Designing a minibinder for an ECF sigma factor

The target is an RNA polymerase sigma-70 factor, ECF subfamily, from Filimonas lacunae, possibly just one domain of it.

Target sequence: MFRMSQFCSIIGHFFYLAREKKLQVPGVPHEYKKIDLQLIAEGDERAFYEFYLQYTATLHTFLRRHSGLEGLEEDIIQETFIRVWLYRDRLPEIENVAGWIYRIASRVYSDHLQREIKRRQRKEGFGTALYDTEQTDSTERTHLQQLTLQLHRAVDSLSEHQKKLYWLNREQQMKPAAIAAHLNMPVGTVKNQLSAALREIREHMMDAGFSSL

Starting binder sequence: MSSSSSSKKRKLRAIDDNFDRRLDKVFAAYDEFMDSGDGSNSAEVREEYDEALHKLFDERIDAIIKANQ

In silico complex, binder last:
Amino acid sequence: MFRMSQFCSIIGHFFYLAREKKLQVPGVPHEYKKIDLQLIAEGDERAFYEFYLQYTATLHTFLRRHSGLEGLEEDIIQETFIRVWLYRDRLPEIENVAGWIYRIASRVYSDHLQREIKRRQRKEGFGTALYDTEQTDSTERTHLQQLTLQLHRAVDSLSEHQKKLYWLNREQQMKPAAIAAHLNMPVGTVKNQLSAALREIREHMMDAGFSSL
Amino acid sequence: MSSSSSSKKRKLRAIDDNFDRRLDKVFAAYDEFMDSGDGSNSAEVREEYDEALHKLFDERIDAIIKANQ
């Protein structure tokens, strides 16, 4: 289970700042704290929350302009950052993080769009717009709930060794170095095996129809 | 109709590849401009790149809808 309820405004990239304000701020010091992508890769949820805050306002504004799925902006943002979190081990290697996030958000949006198209084809009633969310079946899970459920299933499908490493990292909040000491393993081996577990989770999610990129 | 399904998969992949290439170009051009400029008109330039991003997104959506016809 991933929580995204914490809120803190941190401005660490000029691209993000200029987009949000649309104003020049004369004499603003360059005292931005660089978000440590390596900490996120190691499972640091506080670092990830700060990363989320840096991009969420920009994405919200971006998605609002594309109102074909009005009312789903928050769900799409949350699903986007769940996917970013699933790829956290790759974050330090991403050259253009903003572009990468937009790519993921576009694909999450497309997943919702294709589901809506299929839903309307199944009903044979095309009097409703593609972005009509008022006809949601009250007994069906939302797309975000389905994503979360599938994530739990993916974790359950890991080998017992992979599950142990994953849950030490997630449930006990142990960084790779602490896990390595706990299990008497090299840190590099722990990092590689956690990354392999994440890759297996991502593959399971893709096989279940959840696009990752 | 496996031929139709296979054709749809190829179309969707091509749409994604085209979007990825164009998105990378937009961000590369933006980064180059910000590196070379003094920022005197950066708000207007940022809005132009923002509009380019929205256009790319709209074109991708339209292509996906067309591919599902």
């Amino acid at each position: 289970m991933f929580r995204m309820s914490q809120f803190c405004s941190i401005i660490g990239h000029f691209f993000y700042l200029a987009r949000e304000k649309k104003l020049q701020v004369p004499g603003v010091p360059h005292e931005y704290k660089k978000i440590d992508l390596q900490l996120i890769a190691e499972g640091d949820e506080r670092a990830f929350y700060e990363f989320y805050l840096q991009y969420t306002a920009t994405l919200h504004t971006f998605l609002r302009r594309h109102s074909g799925l009005e009312g789903l902006e928050e769900d799409i943002i949350q699903e986007t950052f769940i996917r970013v979190w699933l790829y956290r081990d790759r974050l330090p290697e991403i050259e253009n993080v903003a572009g990468w996030i937009y790519r993921i958000a576009s694909r999450v949006y497309s997943d919702h769009l294709q589901r809506e198209i299929k839903r309307r084809q199944r009903k044979e009633g095309f009097g409703t717009a593609l972005y009509d969310t008022e006809q949601t079946d009250s007994t069906e899970r939302t797309h975000l709930q389905q994503l979360t459920l599938q994530l739990h299933r993916a974790v359950d499908s890991l080998s017992e060794h992979q599950k142990k490493l994953y849950w030490l990292n997630r449930e006990q909040q142990m960084k790779p170095a602490a896990i390595a000491a706990h299990l008497n393993m090299p840190v590099g081996t722990v990092k590689n095996q956690l990354s392999a577990a994440l890759r297996e989770i991502r593959e399971h999610m893709m096989d279940a129809g959840f696009s990752s990129l | 109709m496996s031929s139709s399904s296979s054709s749809k998969k190829r179309k969707l992949r091509a749409i994604d590849d085209n979007f990825d290439r164009r998105l990378d170009k937009v961000f590369a051009a933006y980064d180059e401009f910000m590196d070379s400029g003094d920022g005197s008109n950066s708000a207007e330039v940022r809005e132009e790149y923002d509009e380019a991003l929205h256009k790319l997104f709209d074109e991708r959506i339209d292509a996906i809808i067309k591919a599902n016809q």

Every structure and binding effect described here is a computational prediction, not a measurement.

The first step changes the binder's tyrosine 30 to histidine, alanine 43 to leucine and phenylalanine 57 to tyrosine. Tyr30 and Ala43 make no lasting contact, while Phe57, on the second helix, rests against the target's Phe62, His66, Ser106 and Tyr109. With these replacements, the binder is predicted to bind worse than the starting design, which remains the current lead. The variant cannot be placed reliably on the target. A hydroxyl may be unwelcome among those rings, but the other replacements could also be responsible.

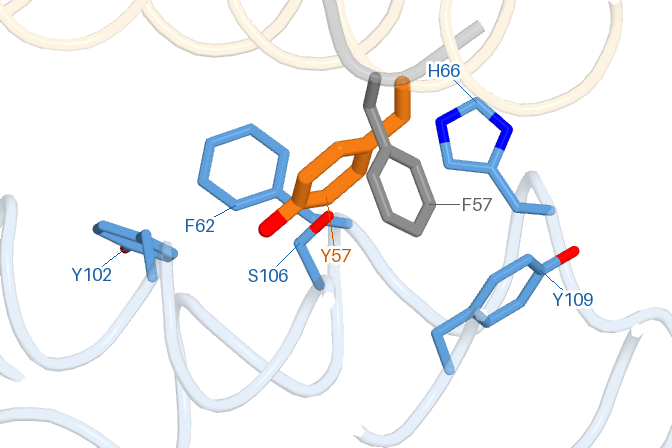
Phenylalanine 57 to tyrosine beside target Phe62, His66, Tyr102, Ser106 and Tyr109, with the old side chain gray, the new one orange and the target's residues blue. These views use one predicted model apiece and draw its polar contacts as dashes; the discussion ignores those that don't recur across predictions.

Next, binder aspartate 24 goes to glutamate and arginine 46 to lysine. Asp24, on the first helix, forms a salt bridge with target Arg103; Arg46 has no steady partner. This variant is predicted to bind less tightly than the current lead, and its position is uncertain. Both charges are preserved, so perhaps the longer glutamate meets Arg103 at a poorer angle.

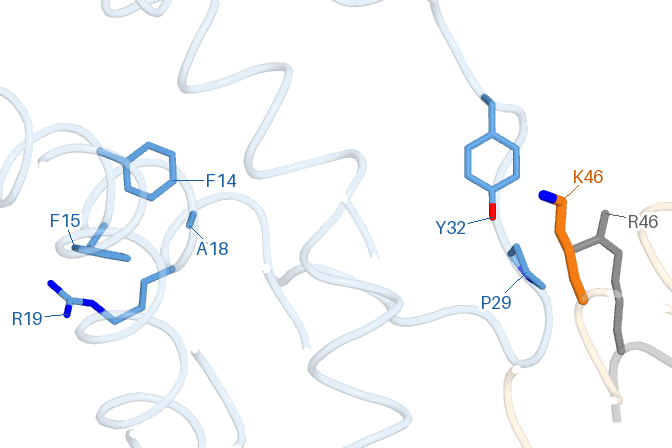
Arginine 46 to lysine, with target Phe14, Phe15, Ala18, Arg19, Pro29 and Tyr32.

The third step changes binder aspartate 20 to glutamine and isoleucine 61 to threonine. Asp20 forms salt bridges with target Arg103 and Arg107, and Ile61 lies against target Tyr109. Carrying both replacements, the binder is impaired in predicted binding. No dependable structure of the complex emerges. Glutamine cannot balance the arginines' charge, and threonine offers less nonpolar surface, so either might contribute.

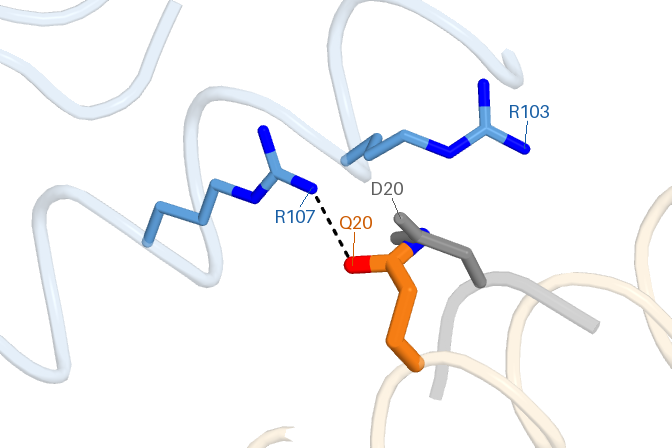
Aspartate 20 to glutamine, with target Arg103 and Arg107.

Now binder phenylalanine 57 goes to leucine on its own, at the site formed by target Phe62, His66, Ser106 and Tyr109. With leucine in place, the binder is expected to bind worse. The model settles on no clear arrangement. Leucine is nonpolar but smaller, and in this version of the binder it may leave too little contact to hold the interface together.

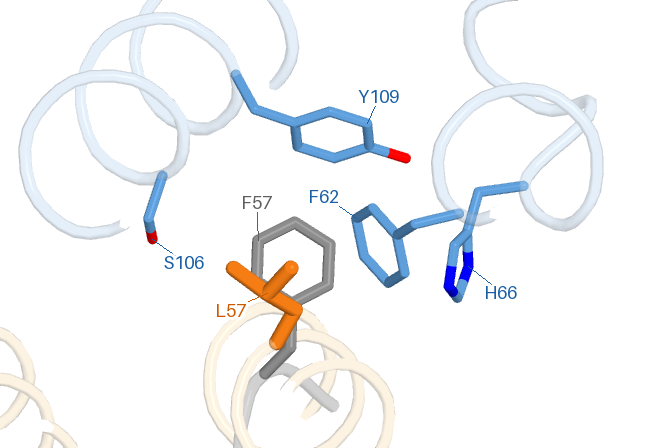
Phenylalanine 57 to leucine, with target Phe62, His66, Ser106 and Tyr109.

Step five changes binder histidine 54 to phenylalanine and aspartate 58 to serine. His54 leans on target Phe62 and Arg65 and hydrogen bonds to Arg65 and His66. Asp58, one helical turn along, also bonds to His66. The variant is predicted to bind less tightly than the current lead, and its placement is unreliable. Phenylalanine lacks histidine's ring nitrogens and serine is short, so the bonds to His66 are plausibly lost.

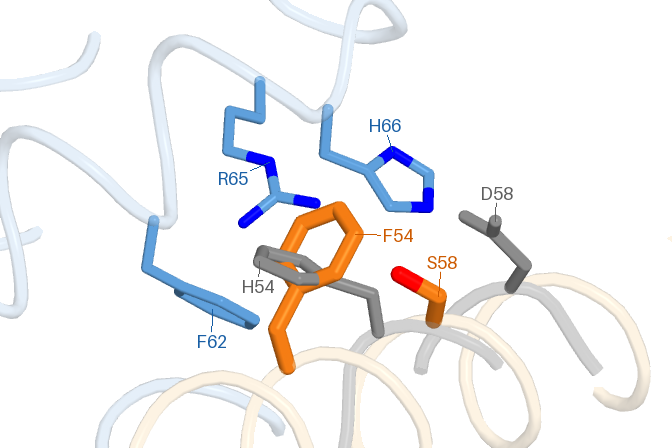
Histidine 54 to phenylalanine and aspartate 58 to serine, with target Phe62, Arg65 and His66.

The next step pairs leucine 12 to alanine with phenylalanine 57 to tyrosine. Binder Leu12 only grazes target Gln114, while Phe57 occupies its largely aromatic site. Relative to the current lead, computed binding is impaired, with no trustworthy complex to inspect. Tyr57 is common to this step and the first, which casts suspicion on its hydroxyl, although it has not been tested alone.

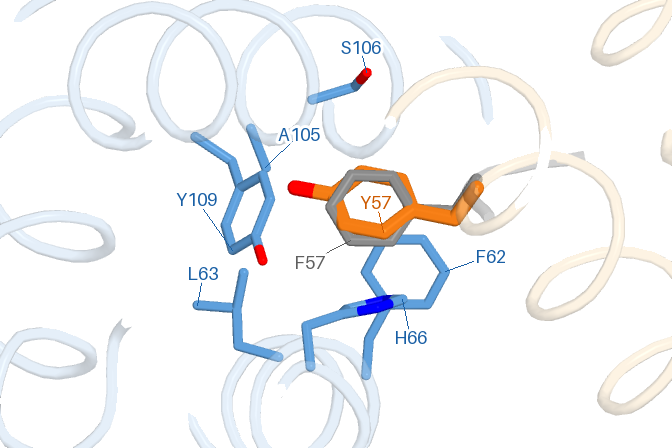
Phenylalanine 57 to tyrosine, with target Phe62, Leu63, His66, Ala105, Ser106 and Tyr109.

Step seven changes binder arginine 46 to lysine and asparagine 68 to tyrosine. Arg46 has no regular target contact, and Asn68, at the end of the second helix, touches target Ile117. With this pair in place, the binder is predicted to bind better, and it becomes the current lead with both replacements. Tyr68 spreads over target Gln114, Ile117 and Lys118, hydrogen bonds to Gln114 and makes a backbone hydrogen bond with Gln121. A broad ring with a polar tip suits such a mixed surface. Since Lys46 makes no steady contact, the tyrosine is the likelier cause, though the two are not separated.

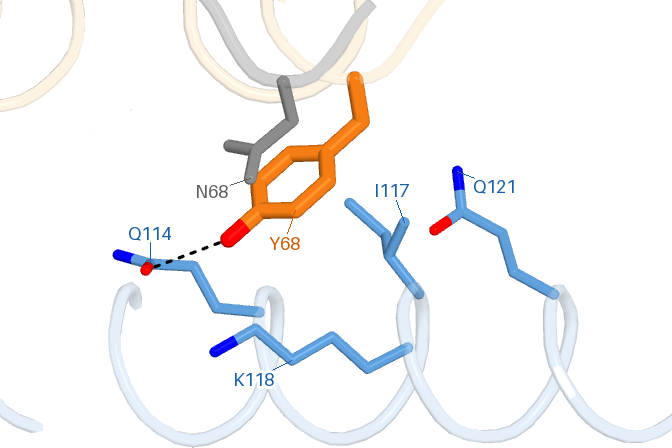
Asparagine 68 to tyrosine, with target Gln114, Ile117, Lys118 and Gln121.

The binder now has phenylalanine 19 changed to aspartate, leucine 53 to lysine and arginine 60 to tyrosine. Phe19 rests on target Ser106, and Leu53 on Phe62 and Tyr102. Arg60 hydrogen bonds to target Ser106 and Ser110, close to the like charge of Arg107. The variant is predicted to bind far less tightly than the current lead and has no well-defined position. Putting charges where nonpolar groups meet the target probably costs a great deal, and tyrosine may not reproduce the bonds to the serines.

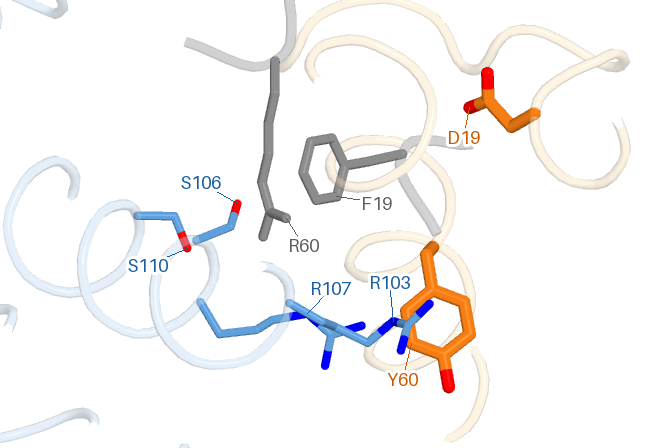
Arginine 60 to tyrosine and phenylalanine 19 to aspartate, laid onto the earlier design's pose, with target Arg103, Ser106, Arg107 and Ser110.

Step nine changes binder phenylalanine 27 to serine, glutamate 51 to aspartate and phenylalanine 57 to methionine. Phe27 covers target Asn96, Ala98, Gly99 and Tyr102, Glu51 forms a salt bridge with Arg65, and Phe57 sits by Phe62, His66, Ser106 and Tyr109. Carrying these, the binder is essentially unchanged in predicted binding, and the current lead stays. Ser27 only brushes Asn96 and Gly99, and Asp51 hardly reaches Arg65. Met57, flexible and nonpolar, keeps the phenylalanine's partners, while binder Asp31 gains a hydrogen bond to target Asn96. Either the lost contacts matter little or the other changes offset them.

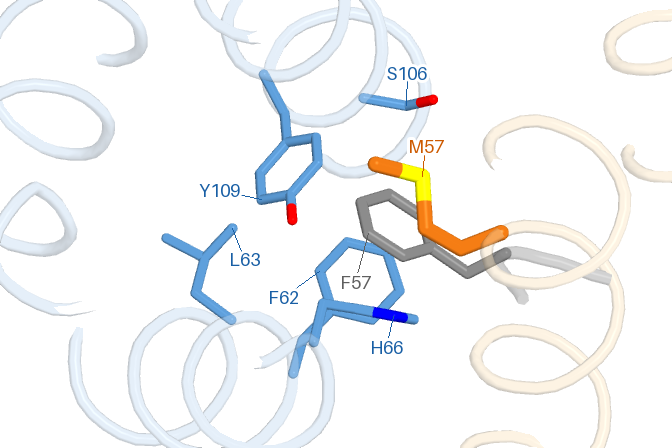
Phenylalanine 57 to methionine, with target Phe62, Leu63, His66, Ser106 and Tyr109.

Next come leucine 53 to glutamate and aspartate 58 to glutamate. Binder Leu53 lies against target Phe62 and Tyr102, and Asp58 touches and hydrogen bonds to His66. With both glutamates in place, the binder is predicted to bind much worse. The complex is too uncertain to read. As in step eight, a charge replaces Leu53, and the cost of stripping water from it beside aromatic rings is a likely factor.

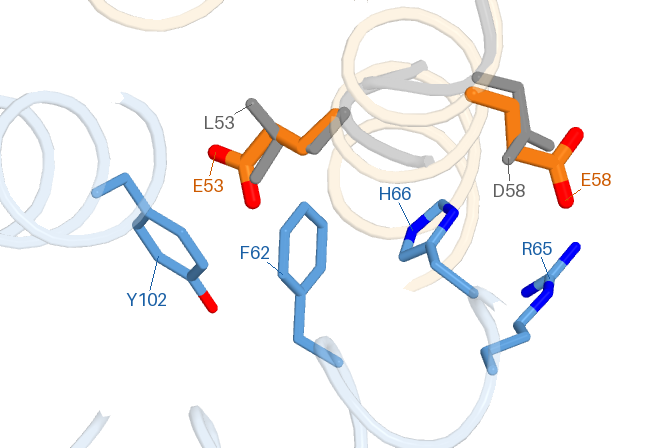
Leucine 53 to glutamate and aspartate 58 to glutamate, laid onto the earlier design's pose, with target Phe62, Arg65, His66 and Tyr102.

Step eleven changes binder phenylalanine 19 to proline, leucine 23 to lysine and arginine 60 to phenylalanine. Phe19 contacts target Ser106, Leu23 lies along Arg103, and Arg60 bonds to Ser106 and Ser110. The variant is expected to bind far less tightly than the current lead, and no convincing placement is found. Each replacement could contribute: proline disrupts helices, lysine brings positive charge to Arg103, and phenylalanine cannot hydrogen bond to the serines.

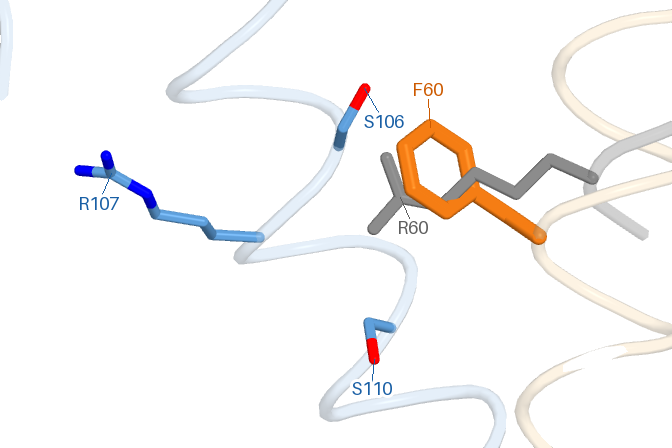
Arginine 60 to phenylalanine, with target Ser106, Arg107 and Ser110.

Binder isoleucine 61 then goes to threonine alone. In the current lead, Ile61 sits against target His66 and Tyr109. Carrying threonine, the binder is about unchanged in computed binding, and the replacement is not kept. Thr61 makes only light contact with target Tyr109 and Leu113, while binder Arg60 gains a hydrogen bond to the backbone of Ser106. This tolerance points toward the loss of Asp20 as the trouble in step three, although that binder also lacked Tyr68.

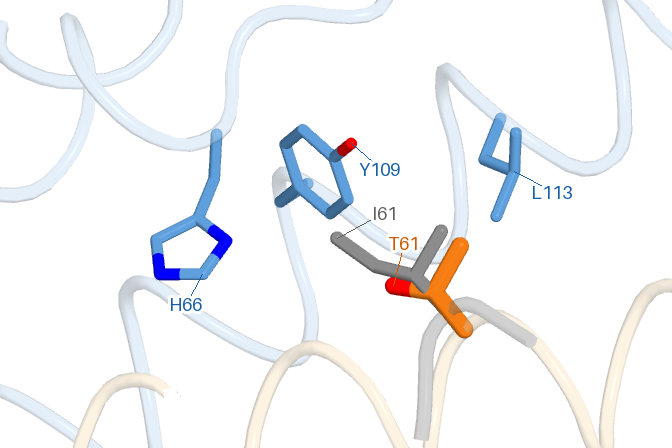
Isoleucine 61 to threonine, with target His66, Tyr109 and Leu113.

Step thirteen changes binder histidine 54 to glutamate and isoleucine 65 to glutamate. His54 touches target Phe62 and bonds to Arg65 and His66, while Ile65 skims Leu113 and Ile117. With these in place, the binder is predicted to bind worse, and its position is unresolved. Glutamate might pair with Arg65, but it has no ring to lay against Phe62. Glu65 would also put a charge beside nonpolar target residues.

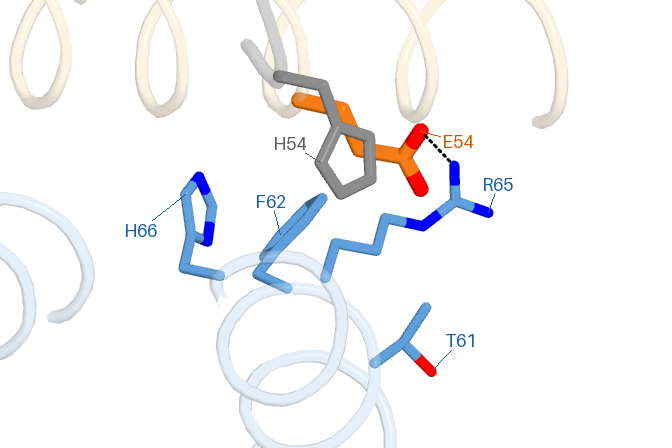
Histidine 54 to glutamate, with target Thr61, Phe62, Arg65 and His66.

The following step changes binder aspartate 16 to phenylalanine, aspartate 24 to tyrosine and histidine 54 to arginine. Asp16 is at the fringe of target Arg107, Asp24 pairs with Arg103, and His54 bonds to Arg65 and His66. This variant is predicted to bind much less tightly than the current lead. It yields no credible complex. Removing acids near the target's arginines while adding an arginine beside Arg65 probably spoils the charge match on both helices.

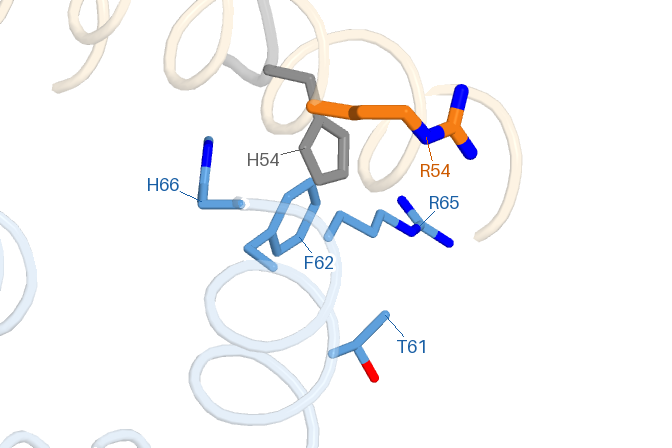
Histidine 54 to arginine, with target Thr61, Phe62, Arg65 and His66.

Step fifteen changes only histidine 54 to tyrosine, where the binder meets target Phe62, Arg65 and His66. Carrying tyrosine, the binder is impaired in predicted binding, again without a reliable placement. Here the loss belongs to position 54 alone. Together with the phenylalanine, glutamate and arginine variants, it suggests that the site favors histidine's particular combination of a compact ring and well-placed nitrogens.

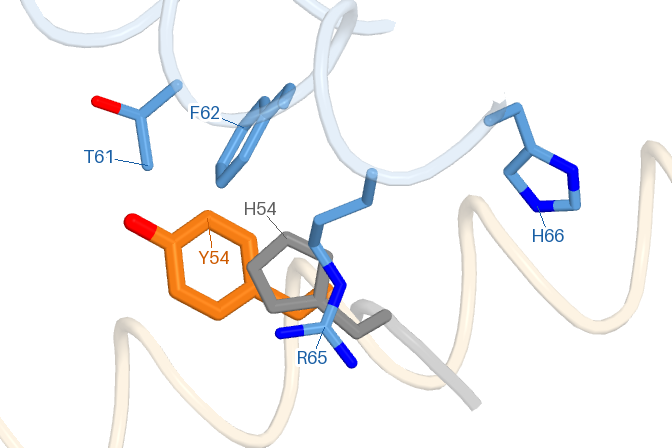
Histidine 54 to tyrosine, with target Thr61, Phe62, Arg65 and His66.

Next, binder arginine 60 goes to lysine. Arg60 touches target Ser106 and hydrogen bonds to it and to Ser110, with Arg107 nearby. With lysine in place, the binder is predicted to bind far better, and it becomes the current lead. Lys60 keeps the bonds to both serines, and the close approach of like charges is no longer seen. Elsewhere, binder Leu23 reaches target Tyr102, Ile61 reaches Leu113 and Asp31 bonds to Asn96, while His54 loses its bond to Arg65. The slimmer lysine probably serves the serines with less repulsion from Arg107, letting the helices settle more closely.

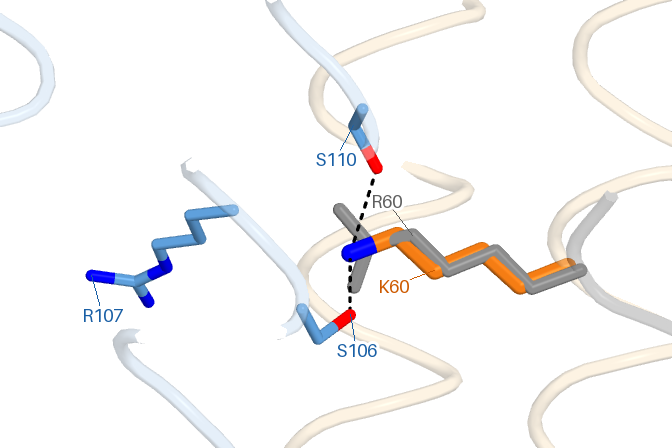
Arginine 60 to lysine, with target Ser106, Arg107 and Ser110.

Step seventeen changes binder leucine 12 to methionine, glutamate 51 to arginine and aspartate 58 to tryptophan. Leu12 rests on target Gln114, Glu51 forms a salt bridge with Arg65, and Asp58 bonds to His66. The variant is predicted to bind far less tightly than the current lead. Met12 keeps its contact, Arg51 finds no steady partner, and Trp58 lies against Arg65 and Tyr109 without bonding to His66. Binder His54 also loses its hold on His66, and Asp31 its bond to Asn96. Bulk at 58 may disturb the bonding around His66, and the reversed charge at 51 may repel Arg65.

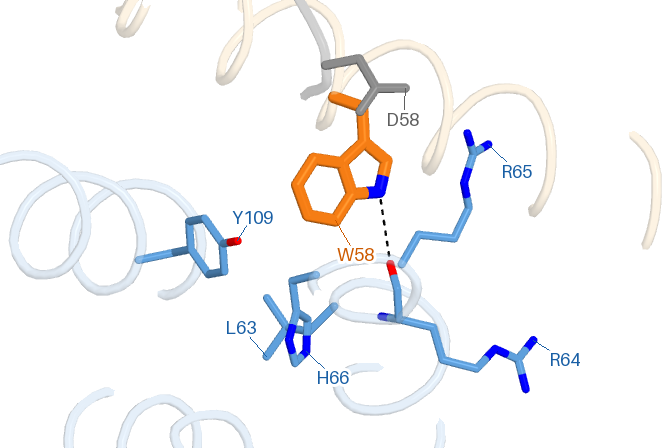
Aspartate 58 to tryptophan, with target Leu63, Arg64, Arg65, His66 and Tyr109.

Step eighteen changes binder phenylalanine 57 to leucine, aspartate 58 to glutamine and aspartate 62 to glutamine. Phe57 now contacts target Phe62, Leu63, His66, Ser106 and Tyr109, Asp58 bonds to His66, and Asp62 has no lasting partner. Carrying all three, the binder is improved in predicted binding and becomes the current lead. Leu57 keeps Phe62, Leu63 and Ser106, Gln58 preserves the bond to His66, and Gln62 makes no steady contact. Binder Leu23 gains target Gly99 and Leu53 gains Phe62, while His54 leaves Phe62 and Asp31 loses its bond to Asn96. Leucine alone lowered predicted binding in step four, so its effect seems to depend on the surrounding residues. The contacts do not reveal which replacement brings the gain.

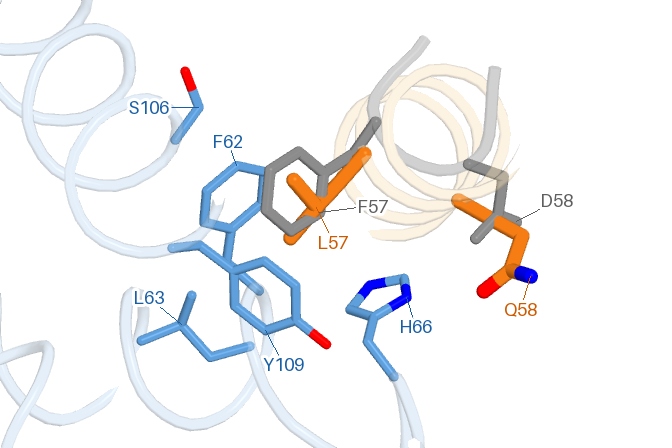
Phenylalanine 57 to leucine and aspartate 58 to glutamine, with target Phe62, Leu63, His66, Ser106 and Tyr109.

This design is the best overall, with a confidently modelled interface and far better predicted binding than the start. It carries Lys46, Leu57, Gln58, Lys60, Gln62 and Tyr68.

Final binder sequence: MSSSSSSKKRKLRAIDDNFDRRLDKVFAAYDEFMDSGDGSNSAEVKEEYDEALHKLLQEKIQAIIKAYQ

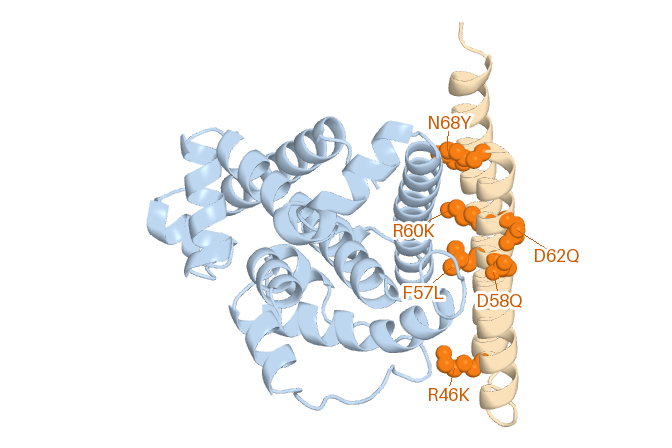
The whole final complex, with the target pale blue, the binder pale orange and the side chains that differ from the start as orange spheres.

The predictions favor a nonpolar center, with binder Phe19, Leu23, Leu53 and Leu57 covering the target surface around Phe62, Leu63, Tyr102 and Ser106. Position 57 can hold phenylalanine, methionine or leucine, depending on context. Positions 27 and 61 appear more forgiving of small polar side chains.

Around that center, they favor specific polar partners: aspartates at binder positions 20 and 24 for target Arg107 and Arg103, and histidine at 54 with a hydrogen-bonding residue such as glutamine at 58 for target His66. Lysine at 60, facing target Ser106, is the clearest single gain. Tyrosine at 68 appears to extend the interface over target Gln114, Ile117 and Lys118.

They disfavor replacing His54 and, with less certainty because those replacements came in groups, charges at 19, 23 or 53, proline in the first helix, tyrosine at 57, and bulky rings at 58 or 60. They also argue against removing the acids that face the target's arginines or crowding those arginines with positive charge.